Q: The target is (R)-specific enoyl-CoA hydratase: MSAQSLEVGQKARLSKRFGAAEVAAFAALSEDFNPLHLDPAFAATTAFERPIVHGMLLASLFSGLLGQQLPGKGSIYLGQSLSFKLPVFVGDEVTAEVEVTALREDKPIATLTTRIFTQGGALAVTGEAVVKLP

The starting design is a 64-residue minibinder: QEIDFSELDEEDQEALQALLEFLDNRRRAEYGDDPERAERLEEHMYKMWKKVKNGEKTVSQLFQ

The two are predicted to dock like this:
Amino acid sequence: MSAQSLEVGQKARLSKRFGAAEVAAFAALSEDFNPLHLDPAFAATTAFERPIVHGMLLASLFSGLLGQQLPGKGSIYLGQSLSFKLPVFVGDEVTAEVEVTALREDKPIATLTTRIFTQGGALAVTGEAVVKLP
Amino acid sequence: QEIDFSELDEEDQEALQALLEFLDNRRRAEYGDDPERAERLEEHMYKMWKKVKNGEKTVSQLFQ
């Protein structure tokens, strides 16, 4: 399946809330049990005052966007860079966005910017994905 | 005792200022005018700034 109708500037978004249950499940899957994410009493002693979501759990939304929406089914994830700019608090809703920035003419490969915005609209995660088109 | 952002390189200064403003705005939105929480956050901000200034952590490592 070729990447028909894929264009530079094309975007996809999804919004999601990561509550304590989702964060605990990710901790179990990733083996990242840092109390900063899981223990309200520990988090209360920090500058954050409340638990924050794993940065990698936030970034996992890019996998969903790329695999389900843009480019979509059959895409193969080739690479990802990430920069963590701001924390996201457990219980807040985030919006993930991907945007096509380059399409190679010689191979079925796309480059997309990948971003996570906080509930208030601030940039929490930024990065770049490279995917092979179906 | 006092934060001096000019002691950081430009990228770290910009990143840390954004983080600290974000945390302070969140604190005020969540808890309002609470002098004890404001003072505790100020103490944490100073410690974060010191860690970045001394090269112990990058700004992103403060919340990873």
């Amino acid at each position: 399946m070729s990447a028909q109708s894929l264009e530079v500037g094309q975007k996809a978004r999804l919004s999601k809330r990561f509550g304590a249950a989702e964060v605990a499940a990710f901790a179990a899957l990733s083996e990242d049990f840092n109390p900063l994410h899981l223990d309200p009493a520990f988090a209360a002693t920090t500058a954050f005052e409340r638990p924050i979501v794993h940065g990698m759990l936030l970034a996992s939304l890019f996998s969903g966007l790329l695999g389900q929406q843009l480019p979509g089914k059959g895409s193969i994830y080739l690479g990802q860079s990430l920069s963590f700019k701001l924390p996201v608090f457990v219980g807040d809703e985030v919006t993930a966005e991907v945007e096509v920035t380059a399409l190679r003419e010689d191979k079925p490969i796309a480059t997309l910017t990948t971003r996570i915005f906080t509930q208030g609209g601030a940039l929490a995660v930024t990065g770049e994905a490279v995917v092979k088109l179906p | 005792q006092e934060i001096d952002f000019s002691e950081l390189d430009e990228e770290d200064q910009e990143a840390l200022q954004a983080l600290l403003e974000f945390l302070d705005n969140r604190r005020r939105a969540e808890y309002g005018d609470d002098p004890e929480r404001a003072e505790r956050l100020e103490e944490h901000m100073y410690k974060m700034w010191k860690k970045v200034k001394n090269g112990e952590k990058t700004v992103s490592q403060l919340f990873q």

Where do they meet?

A: The structures and the effects of each substitution are computed, not measured. The site is mostly loops, around target residues 44–50 and 84–89. Binder L19, F22, L23 and F63 cover a hydrophobic patch that includes target F48, F84, L86, P87 and F89. Binder H44 hydrogen-bonds to the backbone of target T45, and binder R37 forms a salt bridge with target E49.

Q: Would the E30V, Q64N variant bind better or worse than the start?

A: Neither; it is predicted to be about the same. Binder position 30 only grazes target R50 either way, and the shorter amide at 64 still rests against target F84. The start remains the best design so far.

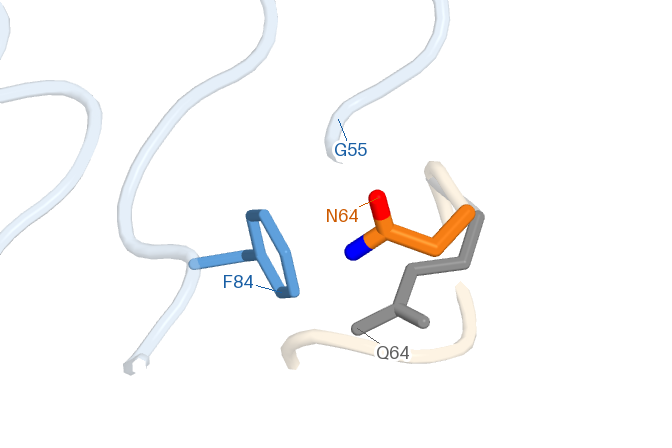
Binder Q64N beside target G55 and F84, with the old side chain gray, the new one orange and target residues blue. The close-ups each come from a single predicted structure, whose polar contacts are dashed; the discussion ignores those that don't recur across predictions.

Q: What happens to binding with R37F and F63Y?

A: It likely drops sharply. Binder F37 cannot keep the salt bridge to target E49, though binder R40 picks one up. Binder Y63 keeps its hydrophobic contacts and hydrogen-bonds to the backbone of target K85, but binder S60 leaves target F84. Burying a hydroxyl may cost more than the bond repays, although either substitution could be responsible.

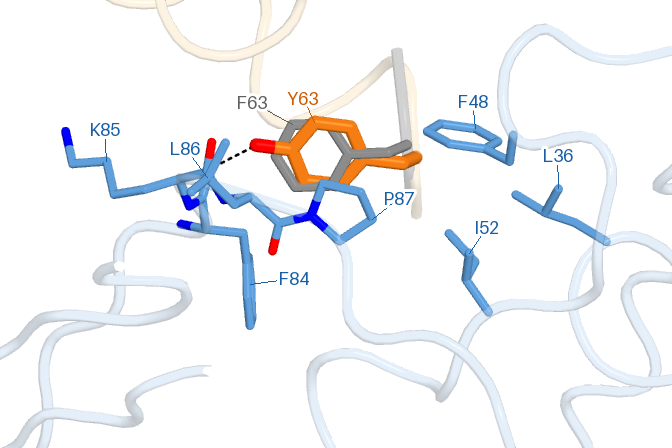
Binder F63Y among target F48, F84, K85, L86 and P87.

Q: Do L23Y, R37Q and H44Q weaken or strengthen the association?

A: They are predicted to weaken it greatly, leaving no reliable placement for the binder. They alter the leucine against target F48, the arginine paired with target E49 and the histidine bonded to target T45, so no single cause stands out.

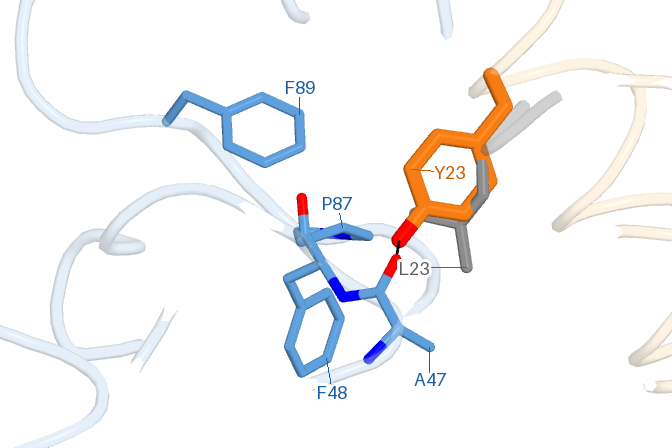
Binder L23Y near target A47, F48, P87 and F89.

Q: Is Y31H, R37K, Q64N an upgrade?

A: Yes, a predicted upgrade, and it becomes the best design so far. Binder Y31 only brushed target E49 and R50, whereas H31 hydrogen-bonds to E49. That may compensate for binder K37 losing the salt bridge and binder E30 now lying near the like-charged E49. Binder N64 stays against target F84. The histidine is a plausible contributor, but it is not tested alone.

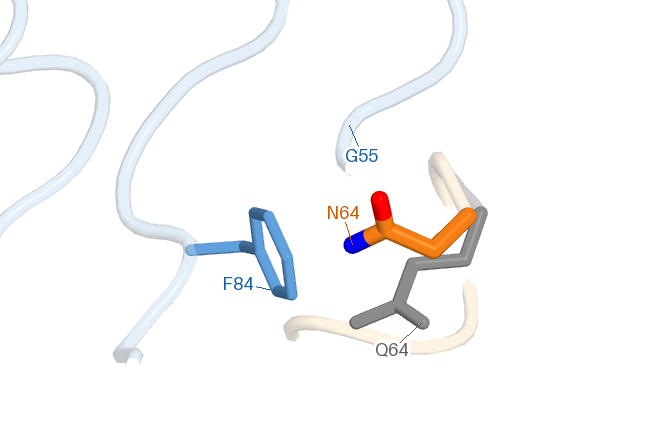
Binder Q64N next to target G55 and F84.

Q: Would F22Y with R26Y bind better or worse than that design?

A: Far worse, by prediction, with no dependable binding arrangement. Binder F22 lay against target L86, P87 and F89, and binder R26 against F89. A hydroxyl may suit that greasy surface poorly, or a rigid ring at 26 may crowd it.

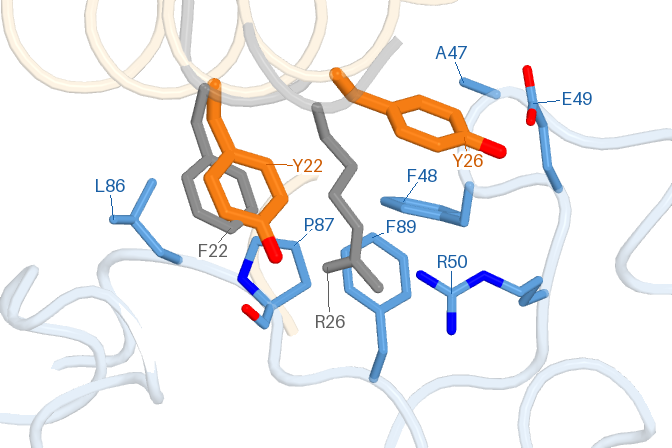
Binder R26Y and F22Y laid onto the earlier design's pose, near target R50, L86, P87 and F89.

Q: What happens with E30W, H31N and L62F?

A: Binding likely falls steeply, and the binder's position becomes uncertain. Binder E30 had a salt bridge to target R50 and binder H31 its bond to target E49, while binder L62 only skimmed target F48. Disturbing both polar links while adding bulk may be too much.

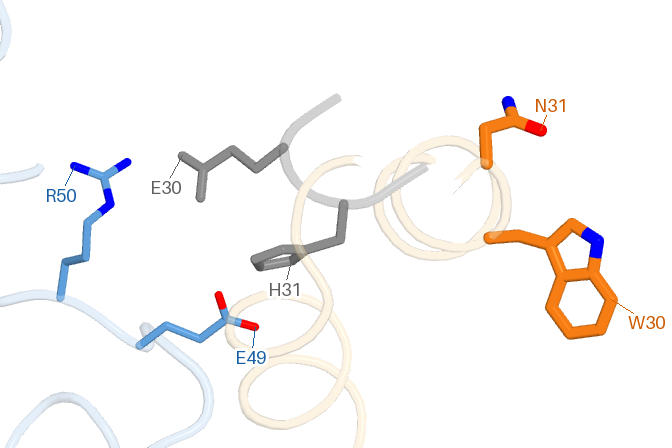
Binder E30W and H31N laid onto the earlier design's pose, beside target E49 and R50.

Q: Do L23V, K37I and H44E weaken or strengthen the association?

A: They weaken it in the prediction. Binder V23 still reaches target F48 and adds A47, and position 37 stays marginal. Binder E44 keeps target A47 but loses T46 and the bond to T45, the likeliest cost. A new bond from binder N64 to the backbone of target G55 does not rescue the variant.

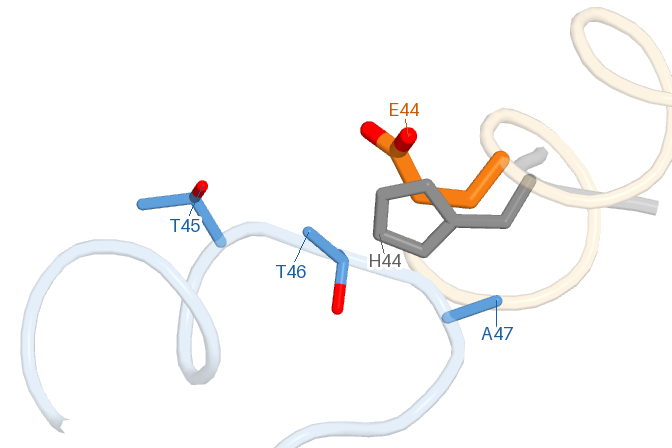
Binder H44E beside target T45, T46 and A47.

Q: Is L19T with N64R an upgrade?

A: No, it is a large predicted downgrade, without a trustworthy pose. Threonine offers less hydrophobic surface than binder L19 gave target P87, and arginine puts a long, charged side chain where binder N64 met target F84. Either could matter.

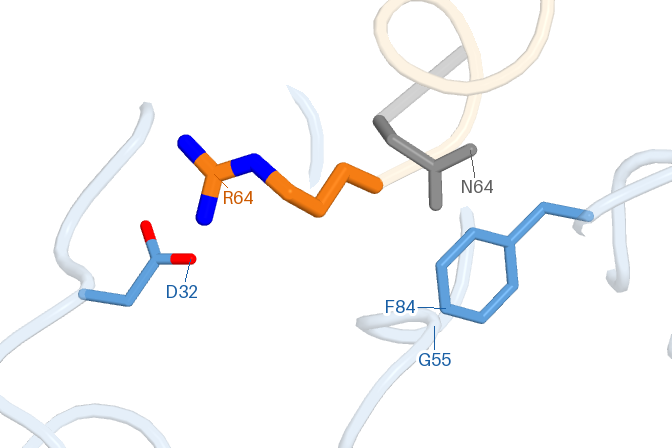
Binder N64R near target D32, G55 and F84.

Q: Would F22P with F63W bind better or worse?

A: Far worse is the prediction, with no convincing complex. Proline removes the ring against target L86, P87 and F89 and probably disrupts the binder's first helix. Tryptophan may be too large for the space binder F63 fills between target F48 and residues 84–87.

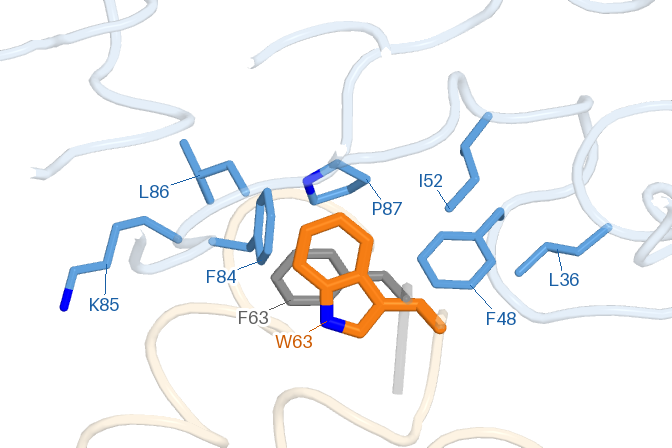
Binder F63W among target F48, I52, F84, L86 and P87.

Q: What happens with E30Q and K37R?

A: Binding likely goes down a long way, and the binder finds no well-defined position. Binder Q30 lacks the charge for the salt bridge to target R50, while R37 restores the starting residue near target E49. Since E30V was tolerated in the starting design, the old contacts do not fully explain this.

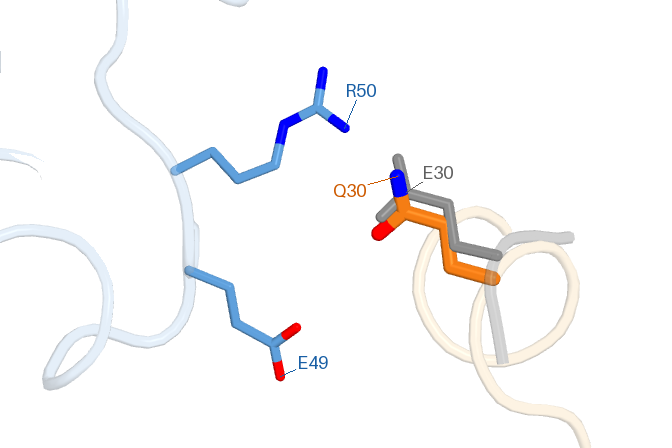
Binder E30Q beside target E49 and R50.

Q: Do H44F and N64V weaken or strengthen the association?

A: They are expected to weaken it severely, leaving the pose unresolved. Phenylalanine keeps a ring at binder 44, but that ring cannot hydrogen-bond to target T45. Valine replaces the amide beside target F84. Greater hydrophobicity does not appear to be enough here.

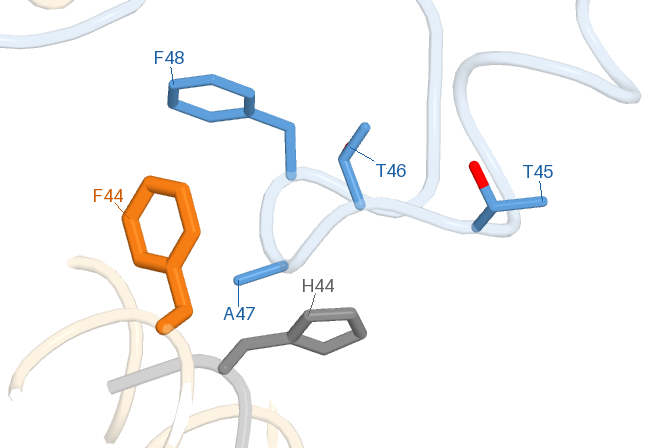
Binder H44F near target T45, T46, A47 and F48.

Q: Is R26K, R40S, H44S an upgrade?

A: No, it is a predicted downgrade. Binder K26 gains a salt bridge to target E49 and a bond to the backbone of target F48. However, binder S44 loses target T45 and T46, binder S40 gives up a faint contact, and binder M48 leaves target A47. The losses along the second helix seem to outweigh the gains.

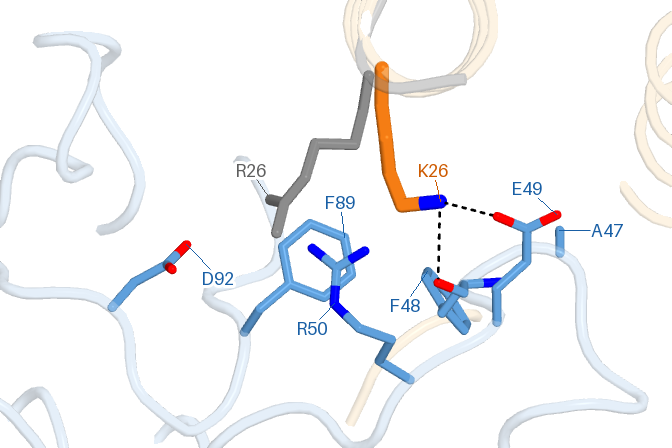
Binder R26K near target F48, E49, R50 and F89.

Q: Would L19F, R26N and F63Y bind better or worse?

A: Much worse, in the prediction, and no reliable pose emerges. The variant adds bulk against target P87, shortens the side chain that reached target F89, and again brings a hydroxyl into the hydrophobic patch. Their effects cannot be separated.

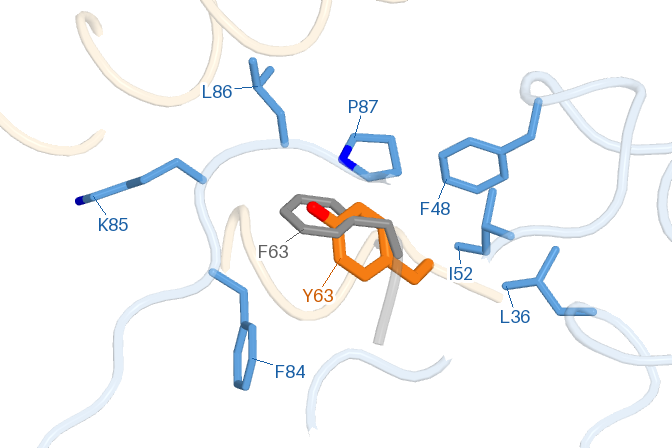
Binder F63Y surrounded by target F48, F84, L86 and P87.

Q: What happens with L41R and F63L?

A: Binding likely falls sharply, with the placement left in doubt. Binder L41 had only slight contact with target A47, whereas binder F63 spanned target F48 and residues 84–87. Leucine may underfill that space, though the new charge at 41 could also hurt.

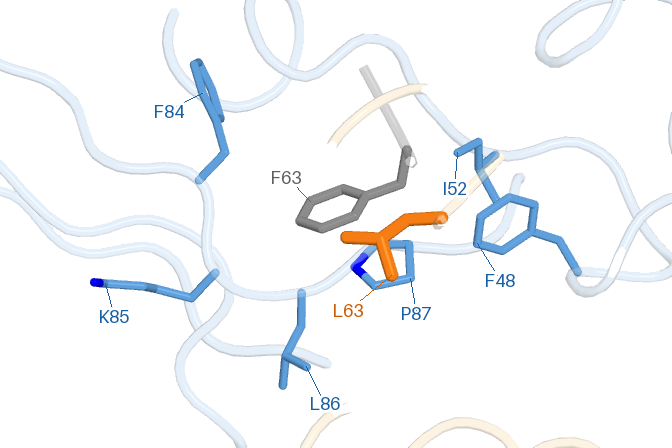
Binder F63L laid onto the earlier design's pose, among target F48, F84, L86 and P87.

Q: Do R27S and Q61G weaken or strengthen the association?

A: They are predicted to strengthen it, and this variant becomes the best design so far. Neither position holds a lasting contact with the target, before or after. Binder R40 gains a hydrogen bond to the backbone of target A44, which suggests a small shift in how the binder sits, but the cause is unclear.

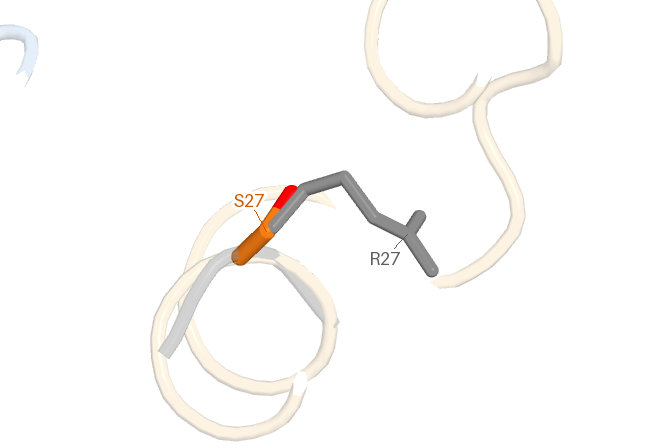
Binder R27S, with no target residue close enough to be drawn.

Q: Is F5Y, E43K, K50L an upgrade?

A: No, it is predicted to be a sideways move and is not kept. None of these binder positions engages the target consistently with either side chain.

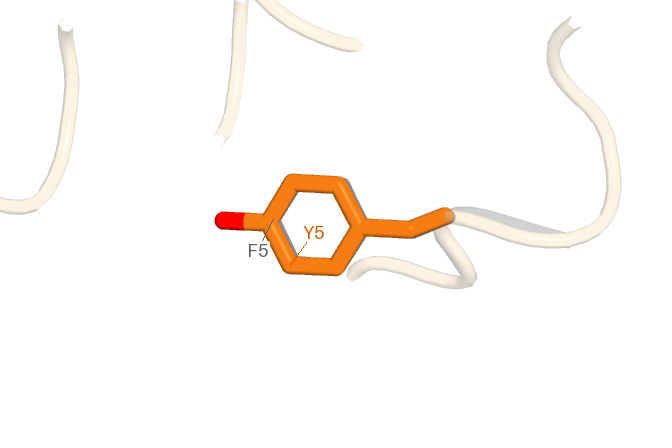
Binder F5Y, with no target residue near enough to show.

Q: Which design is best overall?

A: The one carrying R27S, Y31H, R37K, Q61G and Q64N. Its modelled interface is confident, and it is predicted to bind better than the start.

Its sequence is: QEIDFSELDEEDQEALQALLEFLDNRSRAEHGDDPEKAERLEEHMYKMWKKVKNGEKTVSGLFN

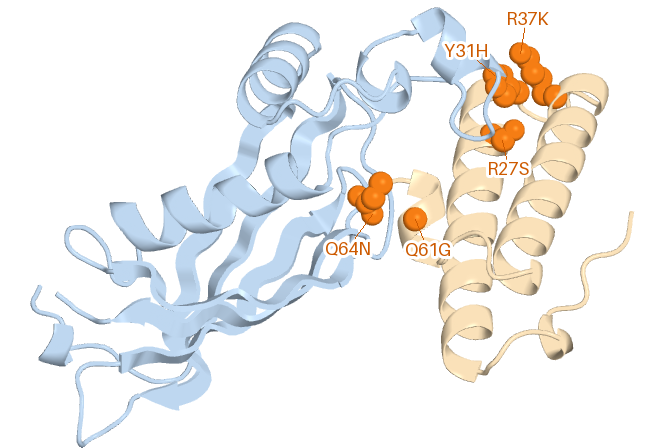
The final complex, with the target pale blue, the binder pale orange and side chains that differ from the start as orange spheres.

Q: What does this target want from a binder?

A: The predictions favor a closely fitted hydrophobic core: leucines at binder 19 and 23 against target P87 and F48, and phenylalanines at 22 and 63 over the target's 84–89 stretch. Around it they favor histidine at binder 44 for the backbone of target T45, histidine at 31 for target E49, and glutamate at 30 for target R50. Binder R26 and R40 bond to the target's backbone in the final design, binder M48 covers target A47 and F48, and an amide at binder 64 suits target F84.

The predictions argue against resizing the core side chains, adding hydroxyls to them, or replacing binder H44 or R26, even when new polar contacts appear. Every variant includes several substitutions, so these preferences are inferred from combinations.